Substitutions in a nanobody designed against a DUF559 domain-containing protein

The target was a DUF559 domain-containing protein from Enterovirga sp. DB1703.

Target sequence: MTRHEVKVWNWIREVLVPLGFHFRRQVPIGRYVVDFACLKQRLIVELDGEQHGRDPAIEAADRERDRLLSREGYQVLRFTNQDVDRRKIVVLDTILAALRGEWSARNPASPDVRSPYNRAN

Starting nanobody, numbered sequentially along the chain: QVQLQESGGGLVQPGGSLRLSCAASGFTFSDSSNRWYRQAPGEEREFVAFITSDGGRTNYADSVKGRFTISRDNGKNTLYLQMNSLKPEDTAVYFCVALTESFSYSWGQGTQVTVSS

Backbone model:
């Protein structure tokens, strides 16, 4: 696991697991292996490196992967390493909002299956 | 010391309007998403509305869509809920809710809204 994946896993264990949300790491879903998943709520959390936001080909592949995972009933939240380093409260708030049905990537005006704080801003 | 103080509740006739306010202090309000929940007597707390920390995105429970509008003013550390076309089933205690740096939900004391003819 990367340093940022270790940070997010520790946050999940410290904050979300005591609230009754069970996450797994490196989870096979279809042909993909995702960083973190809460299978009961069908929520995937992915960490992207800085180049994911800078390379149109990588962004297109991410949207295709997210669309396929959405057809399997999953909602995907993506965070950059910078989000993890600088915006811990926002990361956890976004994950918790999705787990509690306060937010859904399928419900907002954004066409992408992403967090409420992503590209549409 | 995290504080959330709701105001603006009261008694209103069906079809009327109310505007709820929530004053926030003791945490970085501009970094937190915020929400309204409500609780009718004998029922569990129910999600009403959600707004992102920058105010750019909102979400609503189906029962209030088109009638309620959540908003925020980060300069005043204040969350709002504009409630229009109120119905008797909207009668509840309304709570302002934030996730703070302690990574738990902080709840206000609530403000009573009663919709009755």
């Amino acid at each position: 696991m990367t340093r940022h994946e270790v940070k997010v896993w520790n946050w999940i264990r410290e904050v979300l697991v005591p609230l009754g949300f069970h996450f797994r790491r490196q989870v096979p879903i279809g042909r993909y292996v995702v960083d973190f998943a809460c299978l009961k709520q069908r929520l995937i959390v992915e960490l992207d490196g800085e180049q994911h936001g800078r390379d149109p080909a990588i962004e297109a592949a991410d949207r295709e992967r997210d669309r396929l995972l959405s057809r399997e009933g999953y909602q995907v939240l993506r965070f950059t390493n910078q989000d993890v380093d600088r915006r811990k409260i926002v990361v956890l708030d976004t994950i918790l909002a999705a787990l509690r049905g306060e937010w859904s990537a399928r419900n907002p005006a954004s066409p992408d299956v992403r967090s409420p704080y992503n590209r549409a801003n | 010391q995290v504080q959330l103080q709701e105001s603006g509740g009261g008694l209103v006739q069906p079809g009327g309007s109310l505007r709820l306010s929530c004053a926030a202090s003791g945490f970085t309000f501009s970094d937190s998403s915020n929400r309204w929940y409500r609780q009718a007597p004998g029922e569990e707390r129910e999600f009403v509305a959600f707004i992102t920390s920058d105010g750019g995105r909102t979400n609503y429970a189906d029962s209030v869509k088109g009638r309620f509008t959540i908003s925020r003013d980060n300069g005043k550390n204040t969350l709002y809920l504009q409630m229009n076309s109120l119905k008797p089933e909207d009668t509840a205690v309304y709570f302002c809710v934030a996730l703070t740096e302690s990574f738990s939900y902080s709840w206000g004391q609530g403000t009573q809204v009663t919709v009755s003819s």

All structures and effects described here came from computational prediction, and none was measured.

With S33N in place, predicted binding rose. In the binder's CDR1, S33 had hydrogen-bonded to target D93. N33 bonded to both D93 and T94 and packed against D93, although binder Y105 lost a hydrogen bond to target E102. The longer amide probably helped by bridging two polar residues on the helix. This variant became the parent.

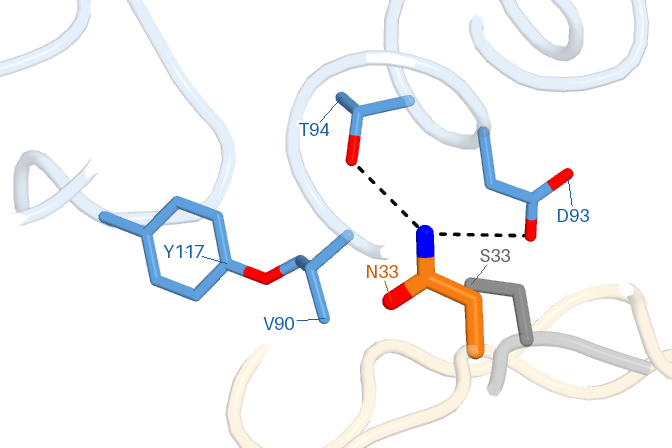
S33N near target D93 and T94, with the old side chain in gray, the new one in orange and target residues in blue. These views use one predicted model apiece and draw its polar contacts as dashes; the text follows the consensus of the predictions, so the two can differ.

The prediction for R57S was that binding went up. In CDR2, R57 had rested against target W103, and serine kept that contact while adding a hydrogen bond. The gain could have come from the bond or from shedding a long, charged side chain. R57S was carried forward.

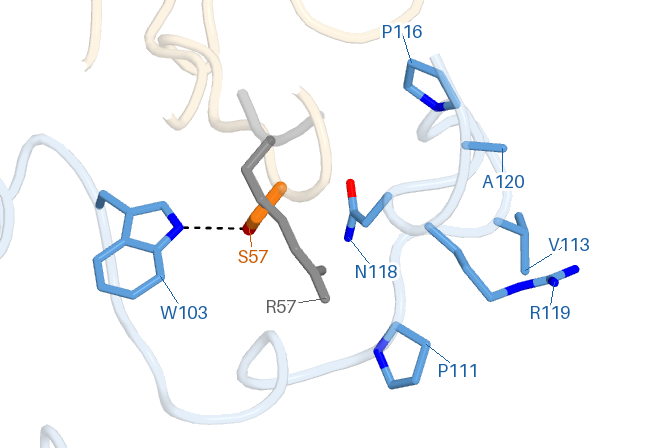
R57S with target W103, V113 and R119.

Under N33I+T100H, modelled binding was far worse. No reliable pose emerged, so new contacts could not be assigned. Isoleucine lacks the amide that had bonded to target D93 and T94, whereas T100 in CDR3 had only grazed target I89. Losing those bonds was a plausible cause, but the two substitutions were not separated. The parent was kept.

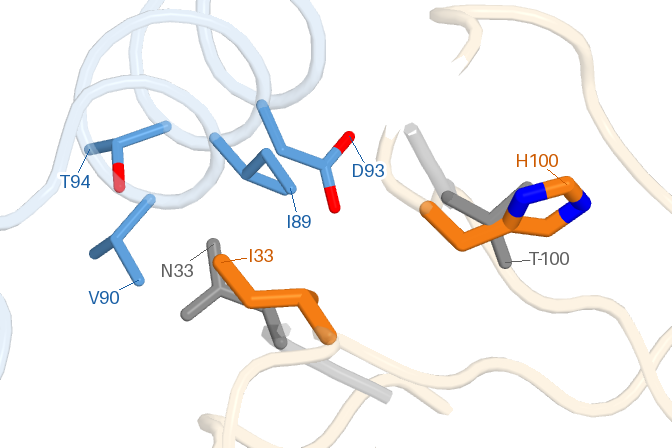
N33I+T100H with target I89, V90, D93 and T94.

Against the parent, S53A was predicted to leave binding about the same. This CDR2 position lost its hydrogen bond to target R87 and made one through its backbone to target Y117. The serine hydroxyl seemed dispensable, and the substitution was not retained.

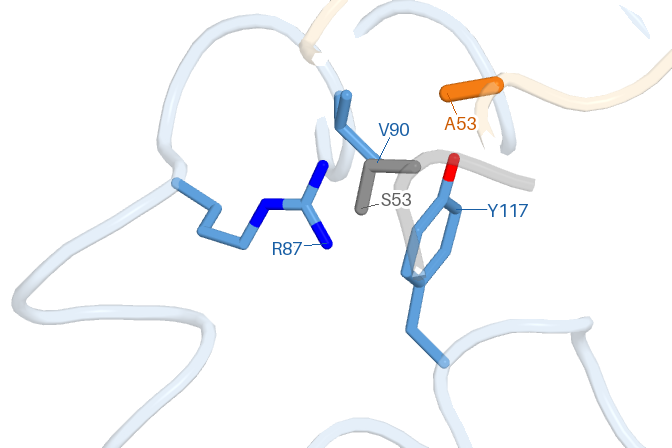
S53A with target R87, V90 and Y117.

In the model, S30G appeared to make the nanobody no better or worse at binding. A backbone hydrogen bond from this CDR1 position to target R87 gave way to a faint contact, suggesting that the bond had contributed little. Serine stayed.

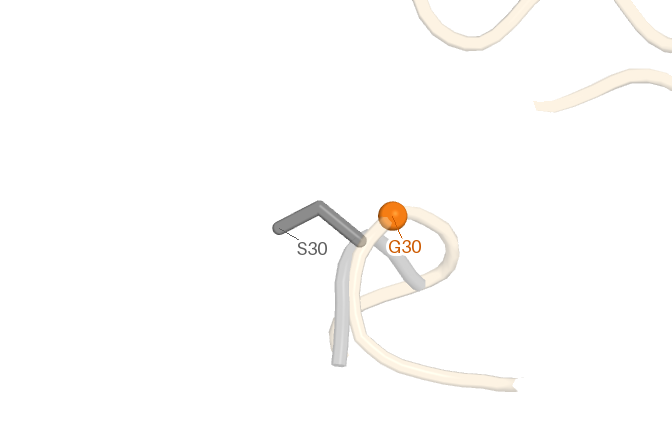
S30G, with no target residue close enough to be drawn.

The computed effect of G56Y was neutral. Glycine in CDR2 had scarcely reached target R119, while tyrosine packed against it. Aromatic rings often pair well with arginine, but this added contact brought no clear benefit, and the parent was unchanged.

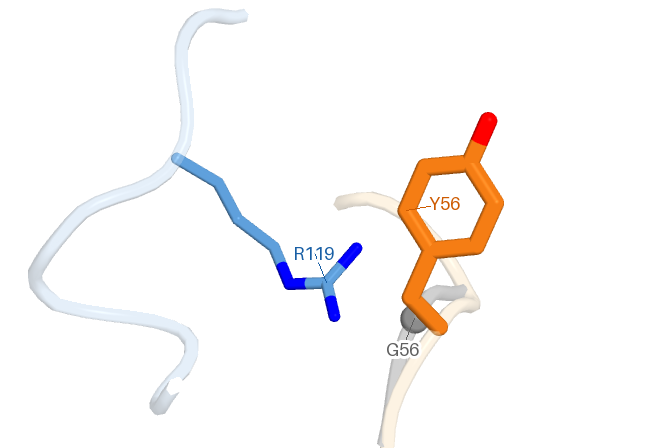
G56Y near target R119, with the old binder laid onto the new pose.

With S53Y in place, predicted binding improved. The serine's hydrogen bond to target R87 was replaced by packing against R87, V90 and Y117. Elsewhere, binder N59 gained contact with target W103, and binder F50 lost contact with target E102. Since alanine had made no difference here, the benefit probably came from a ring broad enough to cover this patch. This variant became the parent.

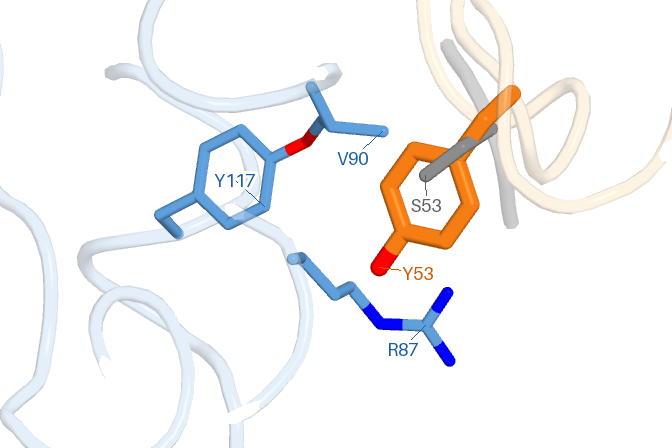
S53Y with target R87, V90 and Y117.

For L99F+Y105F, the forecast was stronger binding. In CDR3, L99 had packed on target D93, and F99 reached L96 as well. Y105 had hydrogen-bonded to D93, whereas F105 lay against target L96 and R100. Binder F50 regained target E102, binder Y53 lost target Y117, and binder R35 came near the like charge of target R100. Better nonpolar cover of L96 may explain the gain, though neither substitution could be credited alone. Both were carried forward.

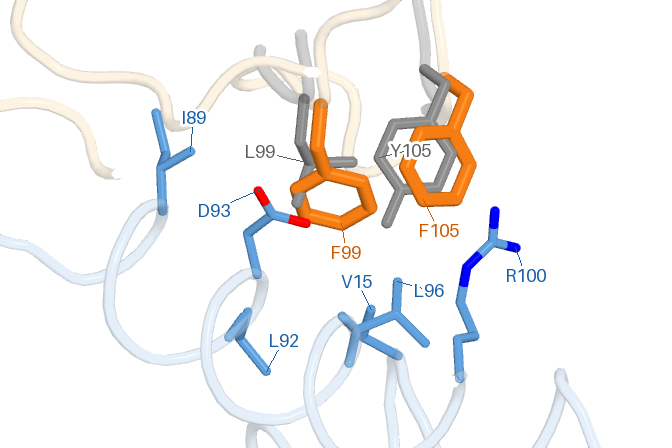
L99F+Y105F with target D93, L96 and R100.

Under S57G, modelled binding was essentially unaffected. The hydrogen bond to target W103 disappeared, leaving only a slight touch, while binder T52 came to pack on that tryptophan. Because glycine did as well as serine, the earlier gain at this position probably owed more to removing arginine than to adding a bond. S57 remained.

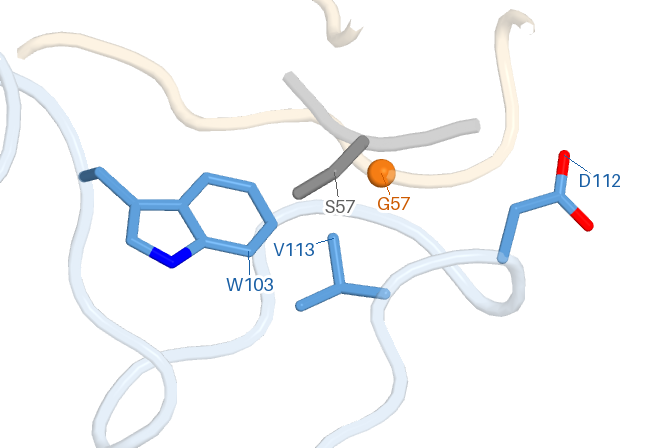
S57G with target W103, D112 and V113.

Relative to the parent, N33Y+F105L was predicted to give a far poorer binder. The nanobody took a different pose, with Y33 against target V15 and L92 instead of D93 and T94, and L105 against target E14 instead of L96 and R100. Tyrosine may have been too large for the asparagine's site, but the loss of the ring at 105 could also have contributed. Neither was adopted.

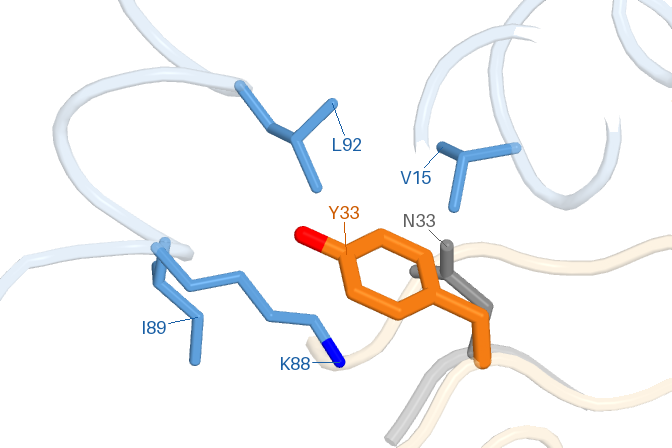
N33Y near target V15 and L92, with the old binder laid onto the new pose.

In the model, F50L appeared to weaken binding. F50 in CDR2 had packed against target A97, E102 and W103, and leucine only brushed all three. Hydrophobicity alone was evidently insufficient, and the ring's size and flat face were probably needed to span the helix and adjoining loop. Phenylalanine was kept.

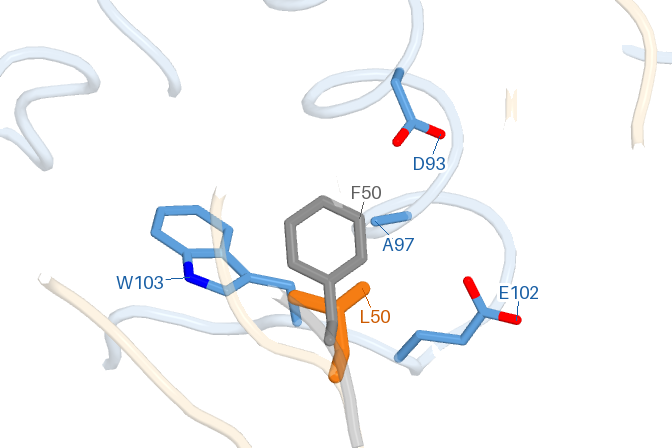
F50L with target A97, E102 and W103.

The computed effect of S32Q+F50K was strongly unfavorable. Q32 in CDR1, like serine, hardly touched target I89 and V90, but K50 held no stable contact where the ring had packed. The pose shifted: binder F99 gained target I89, while binder N33 and Y37 lost hydrogen bonds to target T94 and R100, respectively. Given the leucine result, lysine was the likelier cause, although it was not tested alone. The parent stood.

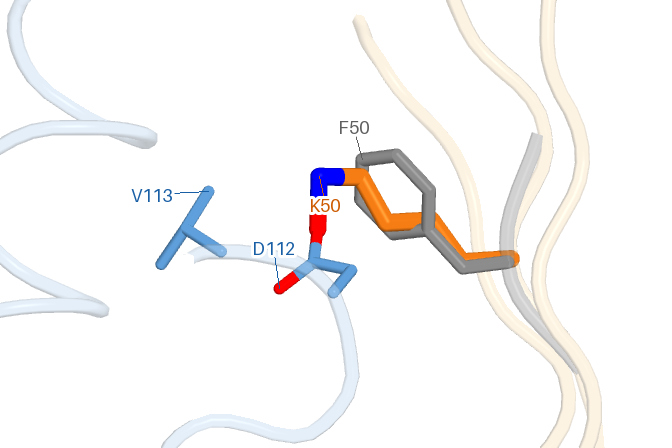
F50K near target D112 and V113, with the old binder laid onto the new pose.

With T58L in place, predicted binding stayed level. Threonine in CDR2 had only skimmed target W103, and leucine skimmed W103 and S110. Neither engaged the target closely, which may explain why the change mattered little. It was not retained.

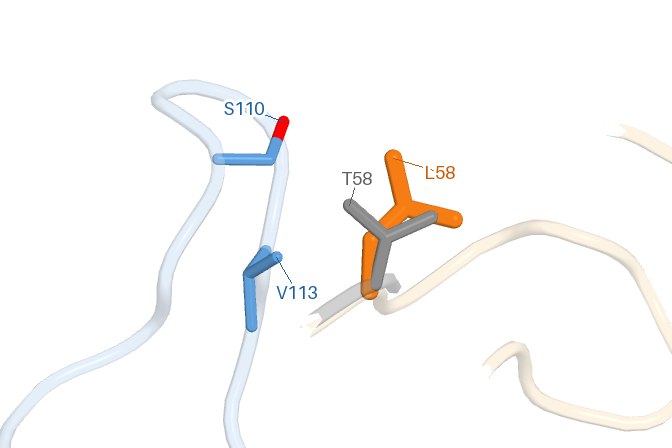
T58L near target S110 and V113, with the old binder laid onto the new pose.

The prediction for S32L was flat. Leucine turned a glancing contact with target I89 into nonpolar packing. Binder T58 also gained a backbone hydrogen bond to target N107, and binder R35 no longer sat close to target R100. These seemingly helpful contacts did not explain the lack of improvement. S32 stayed.

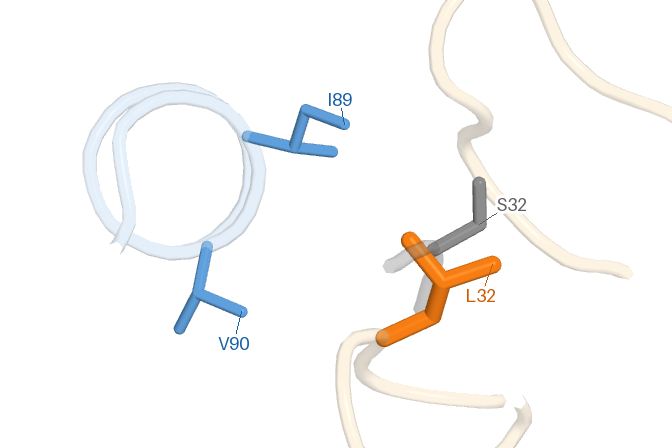
S32L with target I89 and V90.

Under F103L, modelled binding was about the same. Binder F103 in CDR3 had packed on target V15, K88 and L92, and leucine kept the first two. Unlike position 50, this site seemed to tolerate a smaller hydrophobic side chain. The parent was kept.

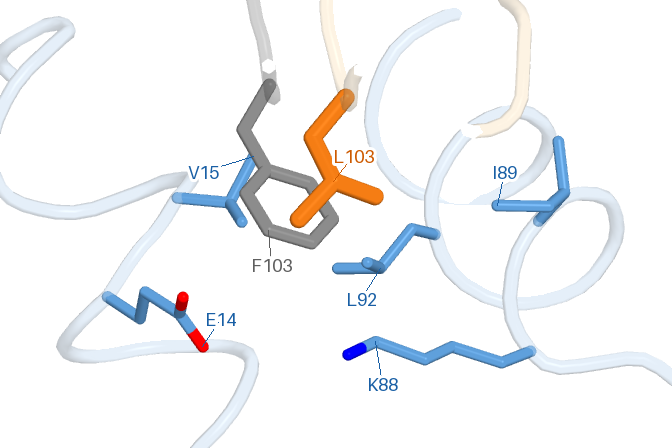
F103L with target V15, K88 and L92.

Compared with the parent, Y53F was predicted to give an equivalent binder. Phenylalanine preserved the packing on target R87 and V90 and also reached Y117. This supported the inference that the ring, rather than its hydroxyl, supplied the benefit at 53. Tyrosine remained.

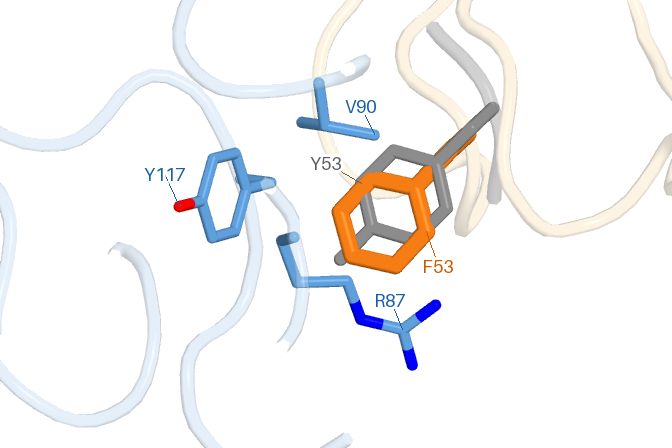
Y53F with target R87, V90 and Y117.

In the model, R35Y appeared to make the nanobody worse at binding. R35 in CDR1 had formed salt bridges with target D93 and E102, whereas tyrosine only hydrogen-bonded to and packed on D93. Binder F50 also lost target E102, although binder S57 gained packing on target W103. Pairing with both acids probably outweighed any repulsion from target R100. Arginine was kept.

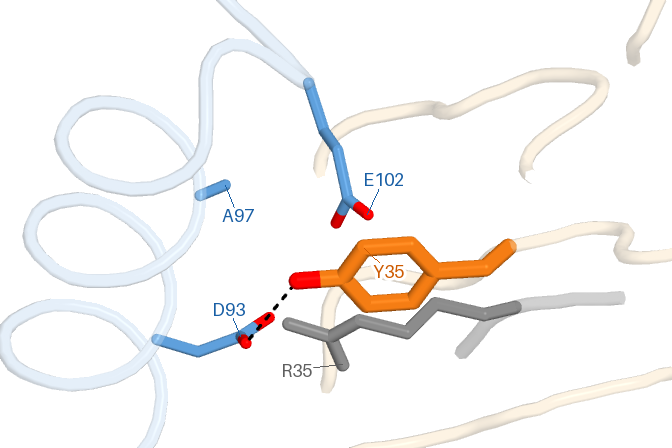
R35Y with target D93, A97 and E102.

The computed effect of S32G was neutral. Glycine, like serine, made only marginal contact with target I89 and V90. Binder Y53 regained target Y117, while binder D31 lost a salt bridge to target R87. With both glycine and leucine tolerated, position 32 seemed to contribute little. The substitution was not adopted.

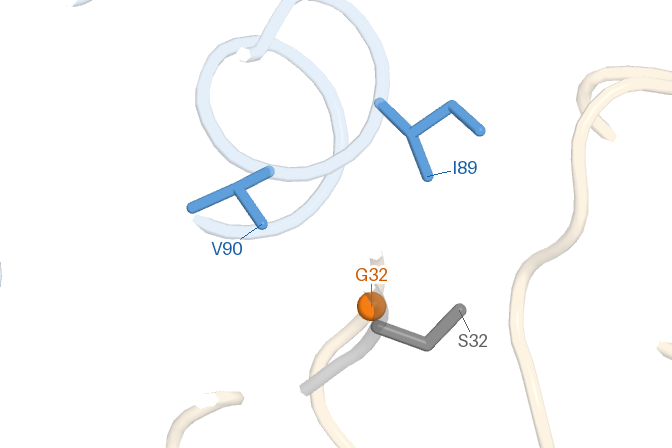
S32G with target I89 and V90.

The best design overall carried S33N+S53Y+R57S+L99F+Y105F. It was predicted to bind far better than the starting nanobody, with a confidently modelled interface.

Final sequence: QVQLQESGGGLVQPGGSLRLSCAASGFTFSDSNNRWYRQAPGEEREFVAFITYDGGSTNYADSVKGRFTISRDNGKNTLYLQMNSLKPEDTAVYFCVAFTESFSFSWGQGTQVTVSS

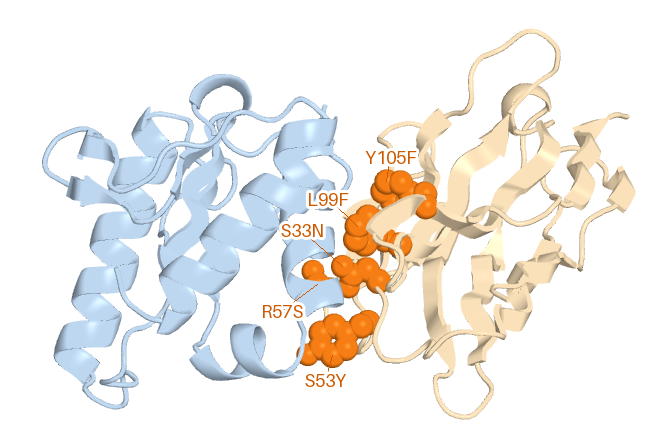
The final complex, with the target in pale blue, the binder in pale orange and side chains that differ from the start as orange spheres.

The predictions favored a binder that combined a polar center with aromatic packing along the target's K88 to R100 helix and the following loop. At the center, they favored arginine at binder position 35 to pair with target D93 and E102, and asparagine at 33 to bond with target D93 and T94. Binder N59 and the framework residues Y37 and F47 also engaged target E102 in the final model.

Around that center, they favored phenylalanine at binder position 50 against target A97, E102 and W103, tyrosine or phenylalanine at 53 over target R87 and V90, and phenylalanines at 99 and 105, tested as a pair, over target L96. Binder position 57 did better with serine or glycine than with arginine, and 103 accepted phenylalanine or leucine. The substitutions tried singly at 30, 32, 56 and 58 offered no clear gain. The predictions argued against giving up the charge at 35 or the ring at 50 and, less certainly because those variants carried second substitutions, against bulky hydrophobic residues at 33.